# Fitting a two-helix minibinder to an XRE family regulator

The surface this binder covers is a largely helical, methionine-rich patch, bordered by loops and charged side chains, on an XRE family transcriptional regulator from Pontibacter. The binder has 84 residues. Every structure and binding effect described here is computed rather than measured.

Target sequence: MLCKLKNLYMDDINTFGGRFKAFRKSRKLTGEDVGGKMRVLKTQISMIEHNKAMPPMEKMIEFAMLFPDLDLNWLLRGSGDMLVIEEQDKVDCWPLLEEEQEKLKVEKEKLEHVREKLRAEREKTEKLEELLIRHGVKTR

Starting binder: SKDRKEKKKKHNQSRARAIAEFYFENNLERVEKRVKKEGKDTEEGEREFDKMKDDFREEAEKLLDKAEKKMLRMELKKLRLKRR

Modelled complex:
Amino acid sequence: MLCKLKNLYMDDINTFGGRFKAFRKSRKLTGEDVGGKMRVLKTQISMIEHNKAMPPMEKMIEFAMLFPDLDLNWLLRGSGDMLVIEEQDKVDCWPLLEEEQEKLKVEKEKLEHVREKLRAEREKTEKLEELLIRHGVKTR
Amino acid sequence: SKDRKEKKKKHNQSRARAIAEFYFENNLERVEKRVKKEGKDTEEGEREFDKMKDDFREEAEKLLDKAEKKMLRMELKKLRLKRR
Repeated sequence: MLCKLKNLYMDDINTFGGRFKAFRKSRKLTGEDVGGKMRVLKTQISMIEHNKAMPPMEKMIEFAMLFPDLDLNWLLRGSGDMLVIEEQDKVDCWPLLEEEQEKLKVEKEKLEHVREKLRAEREKTEKLEELLIRHGVKTR
Repeated sequence: SKDRKEKKKKHNQSRARAIAEFYFENNLERVEKRVKKEGKDTEEGEREFDKMKDDFREEAEKLLDKAEKKMLRMELKKLRLKRR
């Protein structure tokens, strides 16, 4: 049954409007129900679901507050699952998360090393120009 | 109790910031064109991007506070109607 629910709705989950509609249907809410909760017209909900408009940021924040278990990464970006994973379920992903954090740390260290090298080269150039000026050589 | 209330508030704030970042990213092309048109150097451009990103976050937090106050007023109104 989980695979059936996951793969059988016909909405285009590659778009924001399609995911918005899919979530609404998963909660068995009509466009009028959602419009009432957000205090917008049913026609605005229809425009959102057909990708004709994005909700204003204020309305997106209000929507998120109404449905705290909706995964915003899924809604906004199409990443992951529709609903937020419980902390217990995240334990199985801990080794992968730790590996990704280490990769990020290594990349940050590489970036900092490159920045130090760039800074050092700028200092060498400035000192050389200063020395040339002191000895009466134009650096233009 | 208080721990649940604080977790809910922190959760809502984190989500408002994520929304602000998404909306900022959707405006990124427009922001980049404006910085380029003004002829700003790389460091000035980066400061302007950071400032605009911070402005989106600040606006989102203001909107979250507004939404929370609105929900509280609606709950109080419901309680008054039930007492009739």

On the binder's first helix, I19, F22 and Y23 lie against a nonpolar stretch that includes target M57, M60, I61 and L76, while H11 and R15 hydrogen-bond to the target backbone around P68. The second helix crosses target M57, I61 and M65, with salt bridges to E58 and E62. All mutations are in the binder, and each variant is built on and compared with the current lead, initially the starting design.

## 1. R15K/E21L/L64F

Adding R15K/E21L/L64F to the binder should make binding much weaker. R15 hydrogen-bonds to the backbone of target A64, F67 and L70, whereas lysine only rests against target L72. The binder shifts, and its H11 loses the bond to target P68. F64 keeps the leucine's partners and L21 stays peripheral, so I suspect lysine's single amine cannot replace arginine's broad guanidinium group.

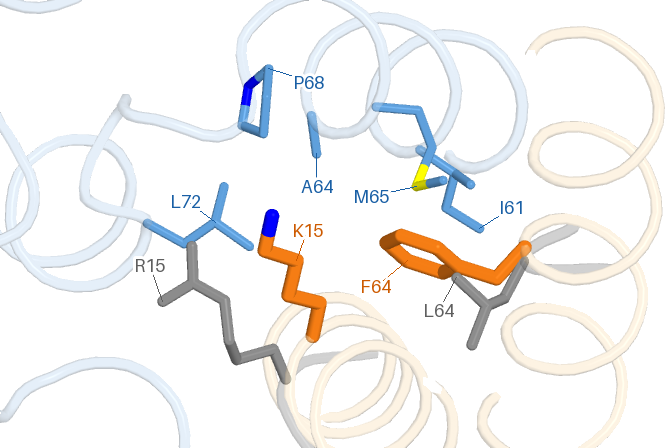
R15K and L64F near target I61, A64, M65, P68 and L72, with old side chains gray, new ones orange and target residues blue. Dashes in these pictures mark polar contacts in a single prediction; only those that persist from model to model count as bonds in the text.

## 2. N12H/F22H/K66E

The N12H/F22H/K66E mutations are predicted to compromise affinity severely. The variant cannot be placed reliably, leaving only the old contacts to reason from. F22 lies against target L76 and R77, where histidine is more polar, and K66 pairs with target E58, which a glutamate should repel. Either could be responsible.

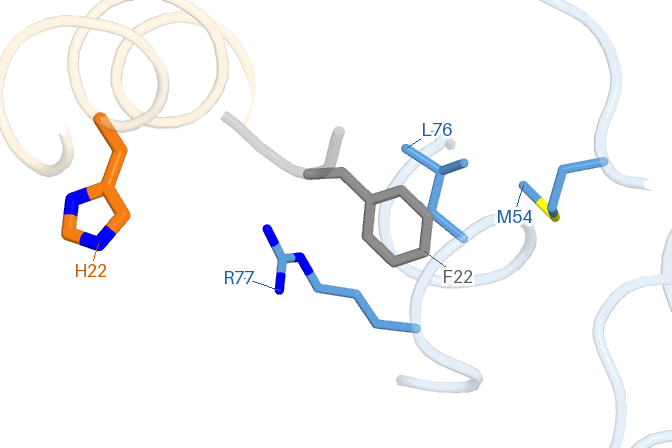
F22H laid onto the earlier pose, beside target M54, L76 and R77.

## 3. K7L/R15T

Here's what K7L/R15T does in the prediction: it lowers affinity sharply. Position 7 has no lasting target contact with either side chain. Threonine at 15 still meets target L72, but the backbone hydrogen bonds disappear and the binder moves, probably because threonine is too short to reach the loop.

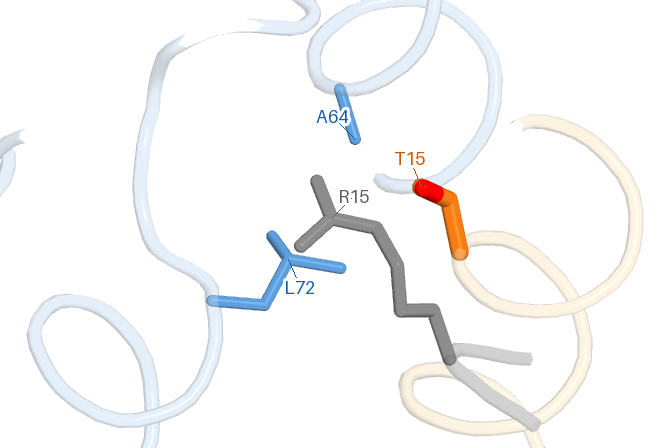
R15T near target A64 and L72, with the old binder laid onto the new pose.

## 4. R15Q/E58D/E68Q

The R15Q/E58D/E68Q change is expected to hurt binding badly. Glutamine at 15 bonds to the backbone of target L70 and L72 but gives up A64 and F67. Binder Q68 leaves target M65, and binder position 58 stays out of contact. As the pose shifts, binder F56, E59 and A60 come off target M57, which new contacts elsewhere apparently cannot offset.

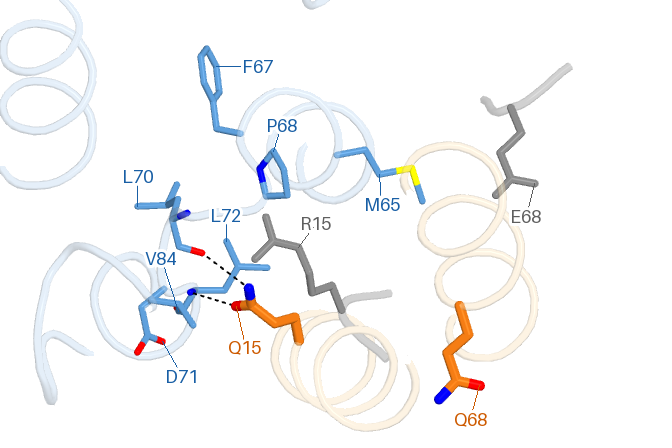
R15Q and E68Q with target M65, F67, P68, L70 and L72.

## 5. E21D/Y23D

Adding E21D/Y23D should weaken binding greatly, and no dependable complex emerges. E21 only grazes target R77, but Y23 bonds to the backbone of target P55 and covers P56, M57 and M60. Aspartate would put a short, charged group on that greasy surface, making it the likelier cause.

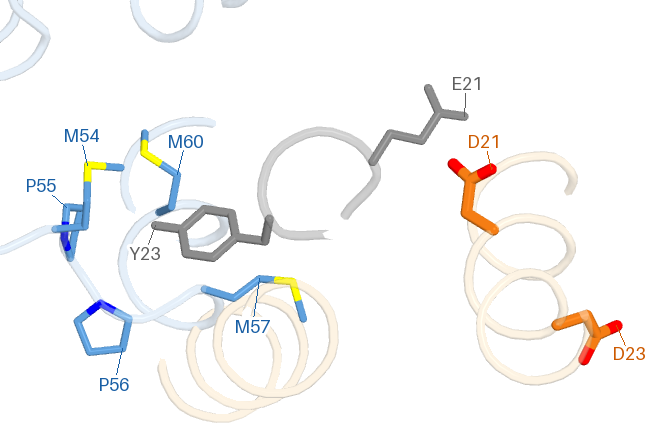
Y23D and E21D laid onto the earlier pose, with target M54, P55, P56, M57 and M60.

## 6. A20R/F22V

The A20R/F22V mutations cut predicted affinity drastically, leaving the binding mode uncertain. Valine is nonpolar but may lack the reach of F22 toward target L76 and R77. Alternatively, arginine may crowd target M57, which the small A20 just brushes.

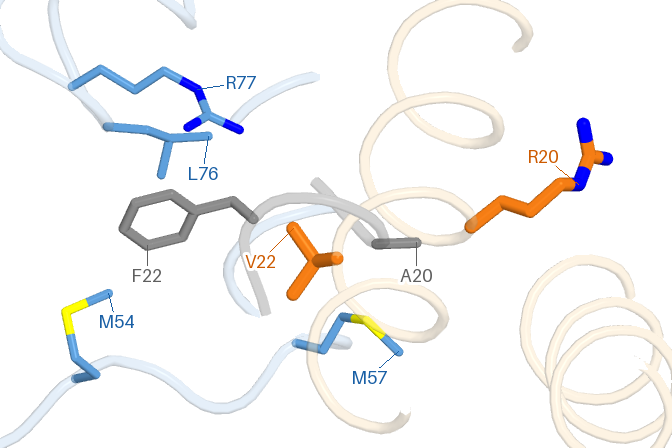
F22V and A20R laid onto the earlier pose, near target M54, M57, L76 and R77.

## 7. K8R/S14K/E21D

Here's what K8R/S14K/E21D does to this binder: it raises predicted affinity. R8 reaches target P95, where the lysine had no lasting contact. K14 stays clear of the target, and D21 skims target R77 as before. The pose adjusts and binder F56 leaves target M57, so the gain is hard to assign, though tolerance of E21D here further implicates Y23D in variant 5. This becomes the current lead, with all three mutations carried forward.

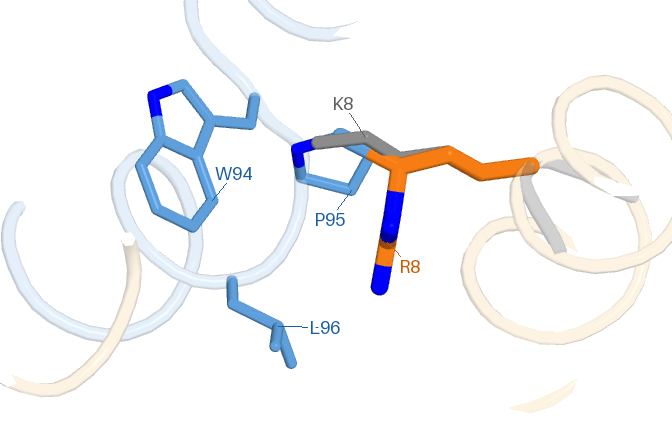
K8R beside target W94, P95 and L96, with the old binder laid onto the new pose.

## 8. I19Y/M71I/R83L

The I19Y/M71I/R83L change should hurt binding substantially. Y19 keeps the isoleucine's neighbors, target M57, M60, I61 and L72, but binder R15 loses its bonds to target A64, F67 and P68. Perhaps the larger ring pushes the nearby arginine out of position. I71 also gives up target L66, while L83 settles against target L104.

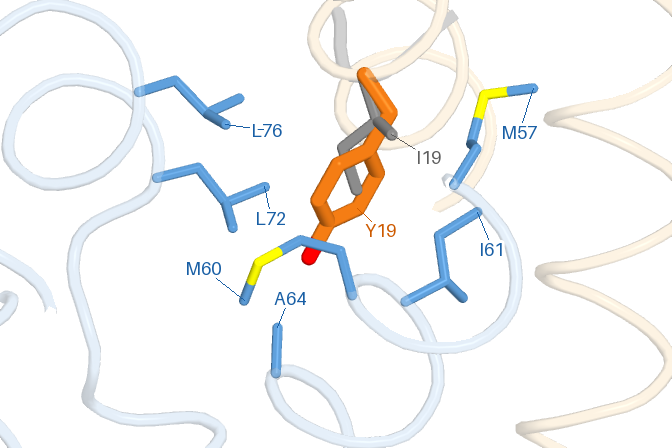
I19Y among target M57, M60, I61, A64, L72 and L76.

## 9. F22I/Y23R/L72I

Adding F22I/Y23R/L72I is expected to make binding far weaker, and the variant finds no convincing placement. It removes the rings covering target P55, P56, M57, M60, L76 and R77, and brings a charge to this mostly nonpolar area. That seems more disruptive than the conservative swap at binder L72, which touches target L96.

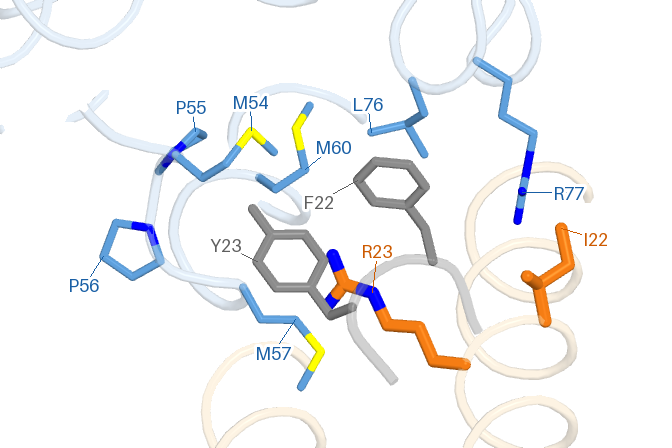
Y23R and F22I laid onto the earlier pose, with target P55, P56, M57, M60, L76 and R77.

## 10. R8Q/M71E

The R8Q/M71E mutations leave predicted affinity about the same. Q8 gives up target P95, and E71 keeps only a glancing contact with target M65, where methionine also reached L66 and W94. Binder A67 picks up target M65, perhaps compensating. Neither old side chain looks essential, which cautions against crediting R8 alone for variant 7. The current lead stands.

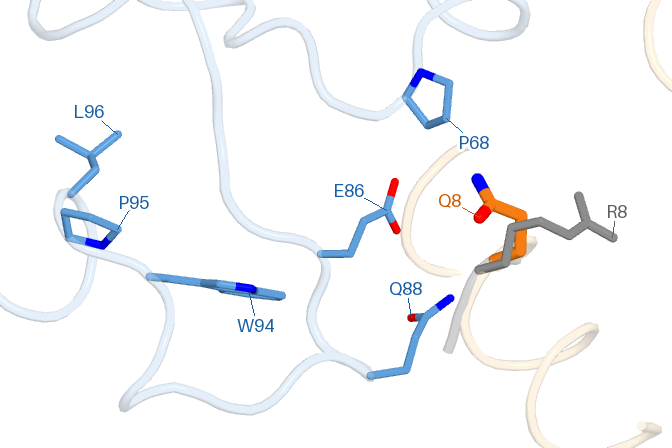
R8Q with target Q88, W94, P95 and L96.

## 11. F22Q/E59F

Here's what F22Q/E59F does in the model: it lowers affinity steeply, with no trustworthy pose. Glutamine offers target L76 and R77 a polar amide in place of a flat ring, and F59 adds bulk where glutamate lay against target M57. Removing F22 again accompanies a large loss, though never as the only mutation.

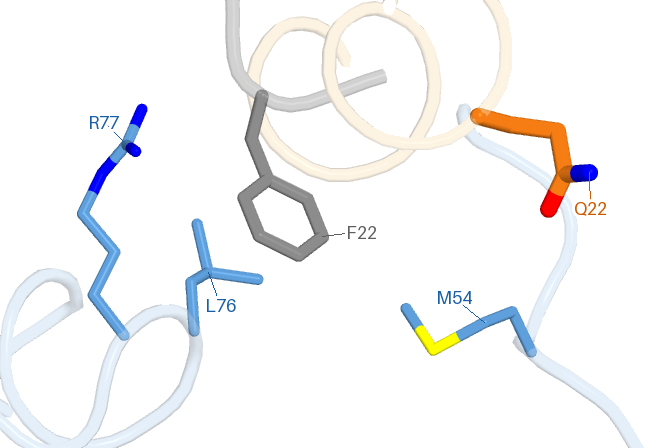
F22Q laid onto the earlier pose, near target M54, L76 and R77.

## 12. H11Y/M52V

The H11Y/M52V change is predicted to help binding. In the current lead, H11 only brushes target P68 and E87. Tyrosine restores the starting design's hydrogen bond to the P68 backbone and rests against target P68 and V91. Binder position 52 stays out of contact, so the longer, hydroxyl-tipped ring is the probable source of the gain. Both mutations carry forward into the new lead.

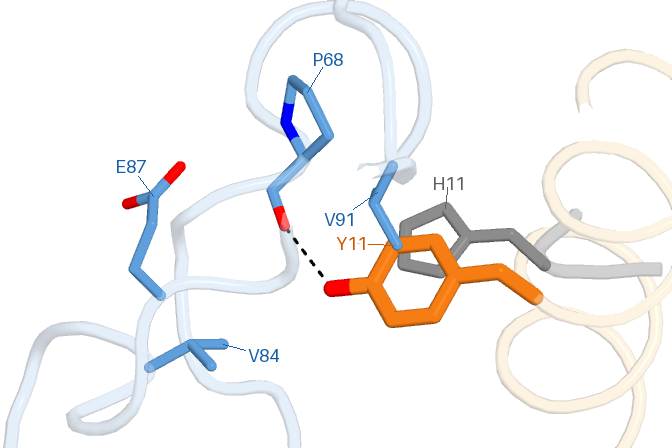
H11Y with target P68, V84, E87 and V91.

## 13. A60V/K62H

Adding A60V/K62H should make binding much weaker. V60 still meets target M57, and H62 merely grazes target V114. However, the binder shifts: its R8 leaves target P95, and its R15 loses the packing against target A64 and the bond to F67. I suspect valine's branch needs more room than there is beside M57.

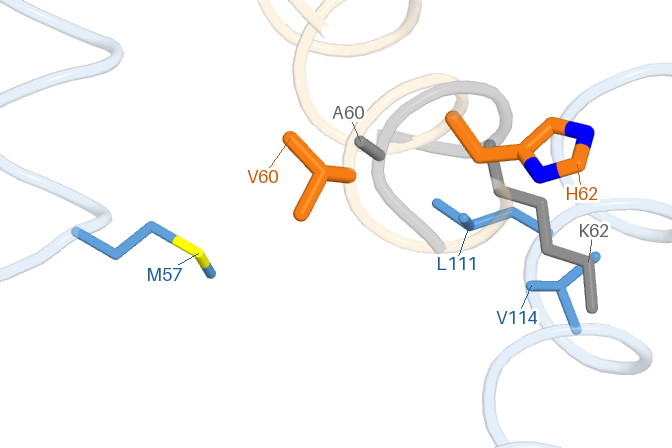
A60V and K62H near target M57, L111 and V114, with the old binder laid onto the new pose.

## 14. E68V/M74Q

The E68V/M74Q mutations are expected to spare affinity. Binder position 68 trades contact with target M65 for L96, a reasonable partner for valine, while position 74 stays at the fringe of target R39. This looks like an even exchange, and neither mutation is kept.

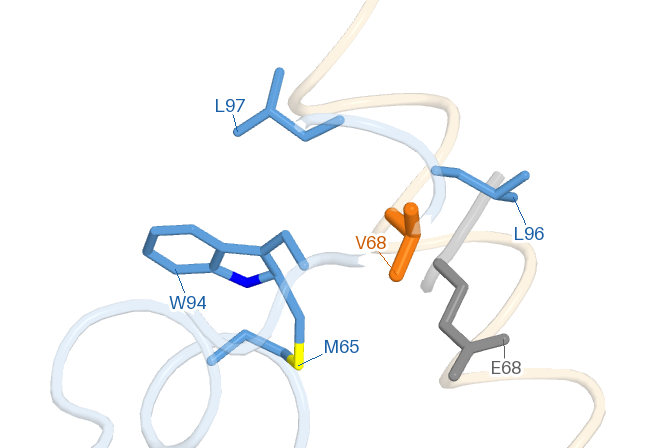
E68V with target M65, W94, L96 and L97.

## 15. A16M/I19L

Here's what A16M/I19L does to computed affinity: it lowers it. M16 gains target I61, and L19 adds target L76 to the isoleucine's contacts. Yet binder R15 loses its bond to target P68, and binder L64 comes off target I61. The added bulk and altered shape may displace neighbors that already fit well.

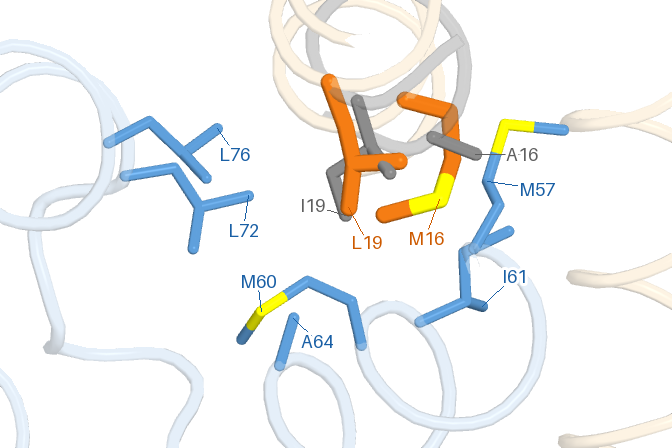
I19L and A16M among target M57, M60, I61, A64, L72 and L76.

## 16. R4E/R15T

The R4E/R15T change hurts predicted binding. E4 forfeits the salt bridge to target E98, and T15 again retains only target L72, with no backbone bonds. Binder Y11 also loses its bond to target P68, and binder F22 slips off target R77. The drop is milder than in variant 3, but both the lead and the accompanying mutation differ.

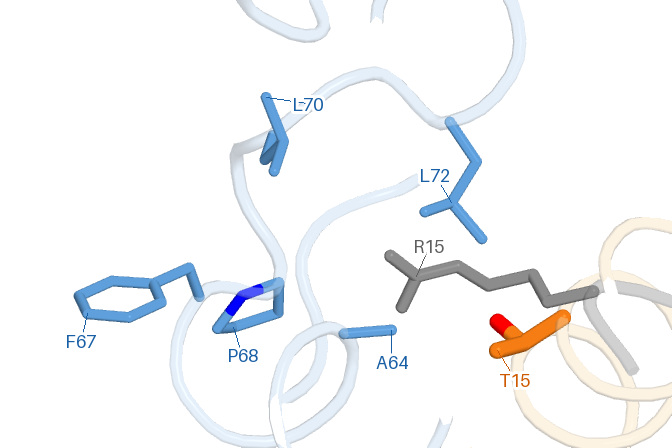
R15T with target A64, F67, P68, L70 and L72.

## 17. R15K/F22R/K66D

Adding R15K/F22R/K66D should weaken binding severely, and the complex cannot be modelled with confidence. Lysine replaces the arginine that grips the target's P68 loop, R22 would face target R77, and D66 would face target E58. Lost hydrogen bonds and like-charge repulsion could all contribute.

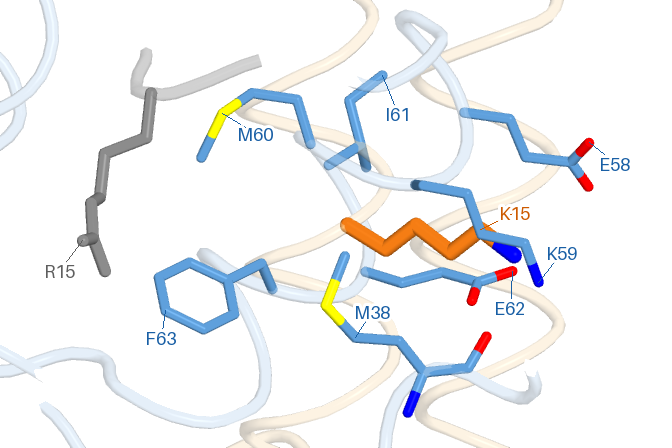
R15K laid onto the earlier pose, with target M38, E58, M60, I61, E62 and F63.

## 18. F56Y/L64Y/L76K

The F56Y/L64Y/L76K mutations have little effect on predicted affinity. Y64 keeps target I61 and M65, suggesting that a ring fits here and that L64F was not the main problem in variant 1. K76 gains a salt bridge to target E100, perhaps offset as binder Y56 and L63 ease off target M57 and binder Y11 loosens against target P68. The current lead is retained.

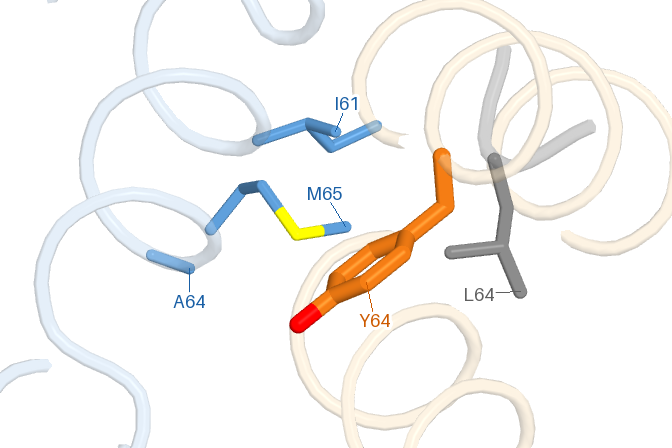
L64Y beside target I61, A64 and M65.

## 19. A20V/F56I/E75A

Here's what A20V/F56I/E75A does in the prediction: it lowers affinity sharply. V20 still just brushes target M57, but I56 no longer reaches it and A75 loses target L97. The binder shifts, separating its E59 from target M57, its K66 from target E58, and its R15 from the bond to target P68. The damage is too dispersed to pin on one mutation.

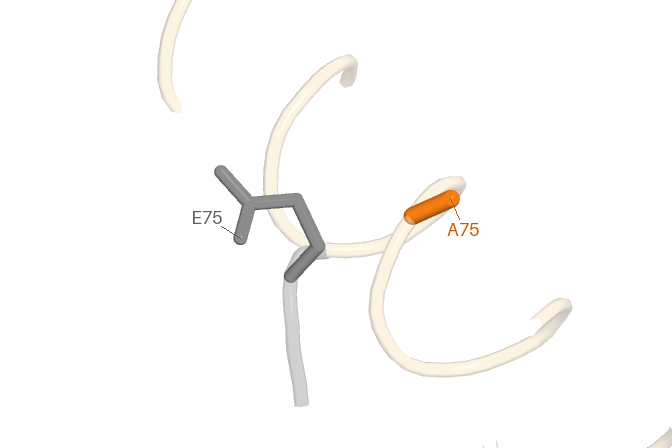
E75A with the old binder laid onto the new pose and no target residue close enough to draw.

## The final design

The best design is variant 12, carrying K8R/H11Y/S14K/E21D/M52V. It is predicted to bind better than the starting design, with a confidently modelled interface.

Final binder: SKDRKEKRKKYNQKRARAIADFYFENNLERVEKRVKKEGKDTEEGEREFDKVKDDFREEAEKLLDKAEKKMLRMELKKLRLKRR

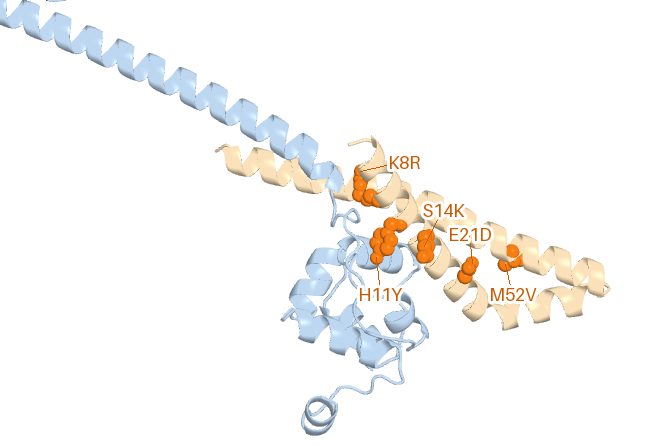
The whole final complex, with the target pale blue, the binder pale orange and side chains that differ from the start as orange spheres.

## What this target wants

The predictions favor arginine at binder position 15, bonding to the backbone of target A64, F67, P68 and L70, with tyrosine at 11 alongside it against target P68 and V91. Every variant with lysine, glutamine or threonine at 15 fares worse. They also favor isoleucine at 19 among target M57, M60, I61 and L72, phenylalanine at 22 against target L76 and R77, and tyrosine at 23 over target P55 and its neighbors. No variant replacing either of those last two rings yields a reliable pose, although each carries other mutations too.

On the second helix, the predictions favor alanine at 60 beside target M57, leucine or a similarly tolerated tyrosine at 64 over target I61 and M65, and lysine at 66 opposite target E58. Binder positions 8, 68, 71, 74 and 76 appear more forgiving. The changes to avoid are extra bulk at binder positions 16, 19, 20 and 60, charge at 22 or 23, and acids facing target E58 or E98. New nonpolar contacts do not appear to repay the loss of R15's hydrogen bonds.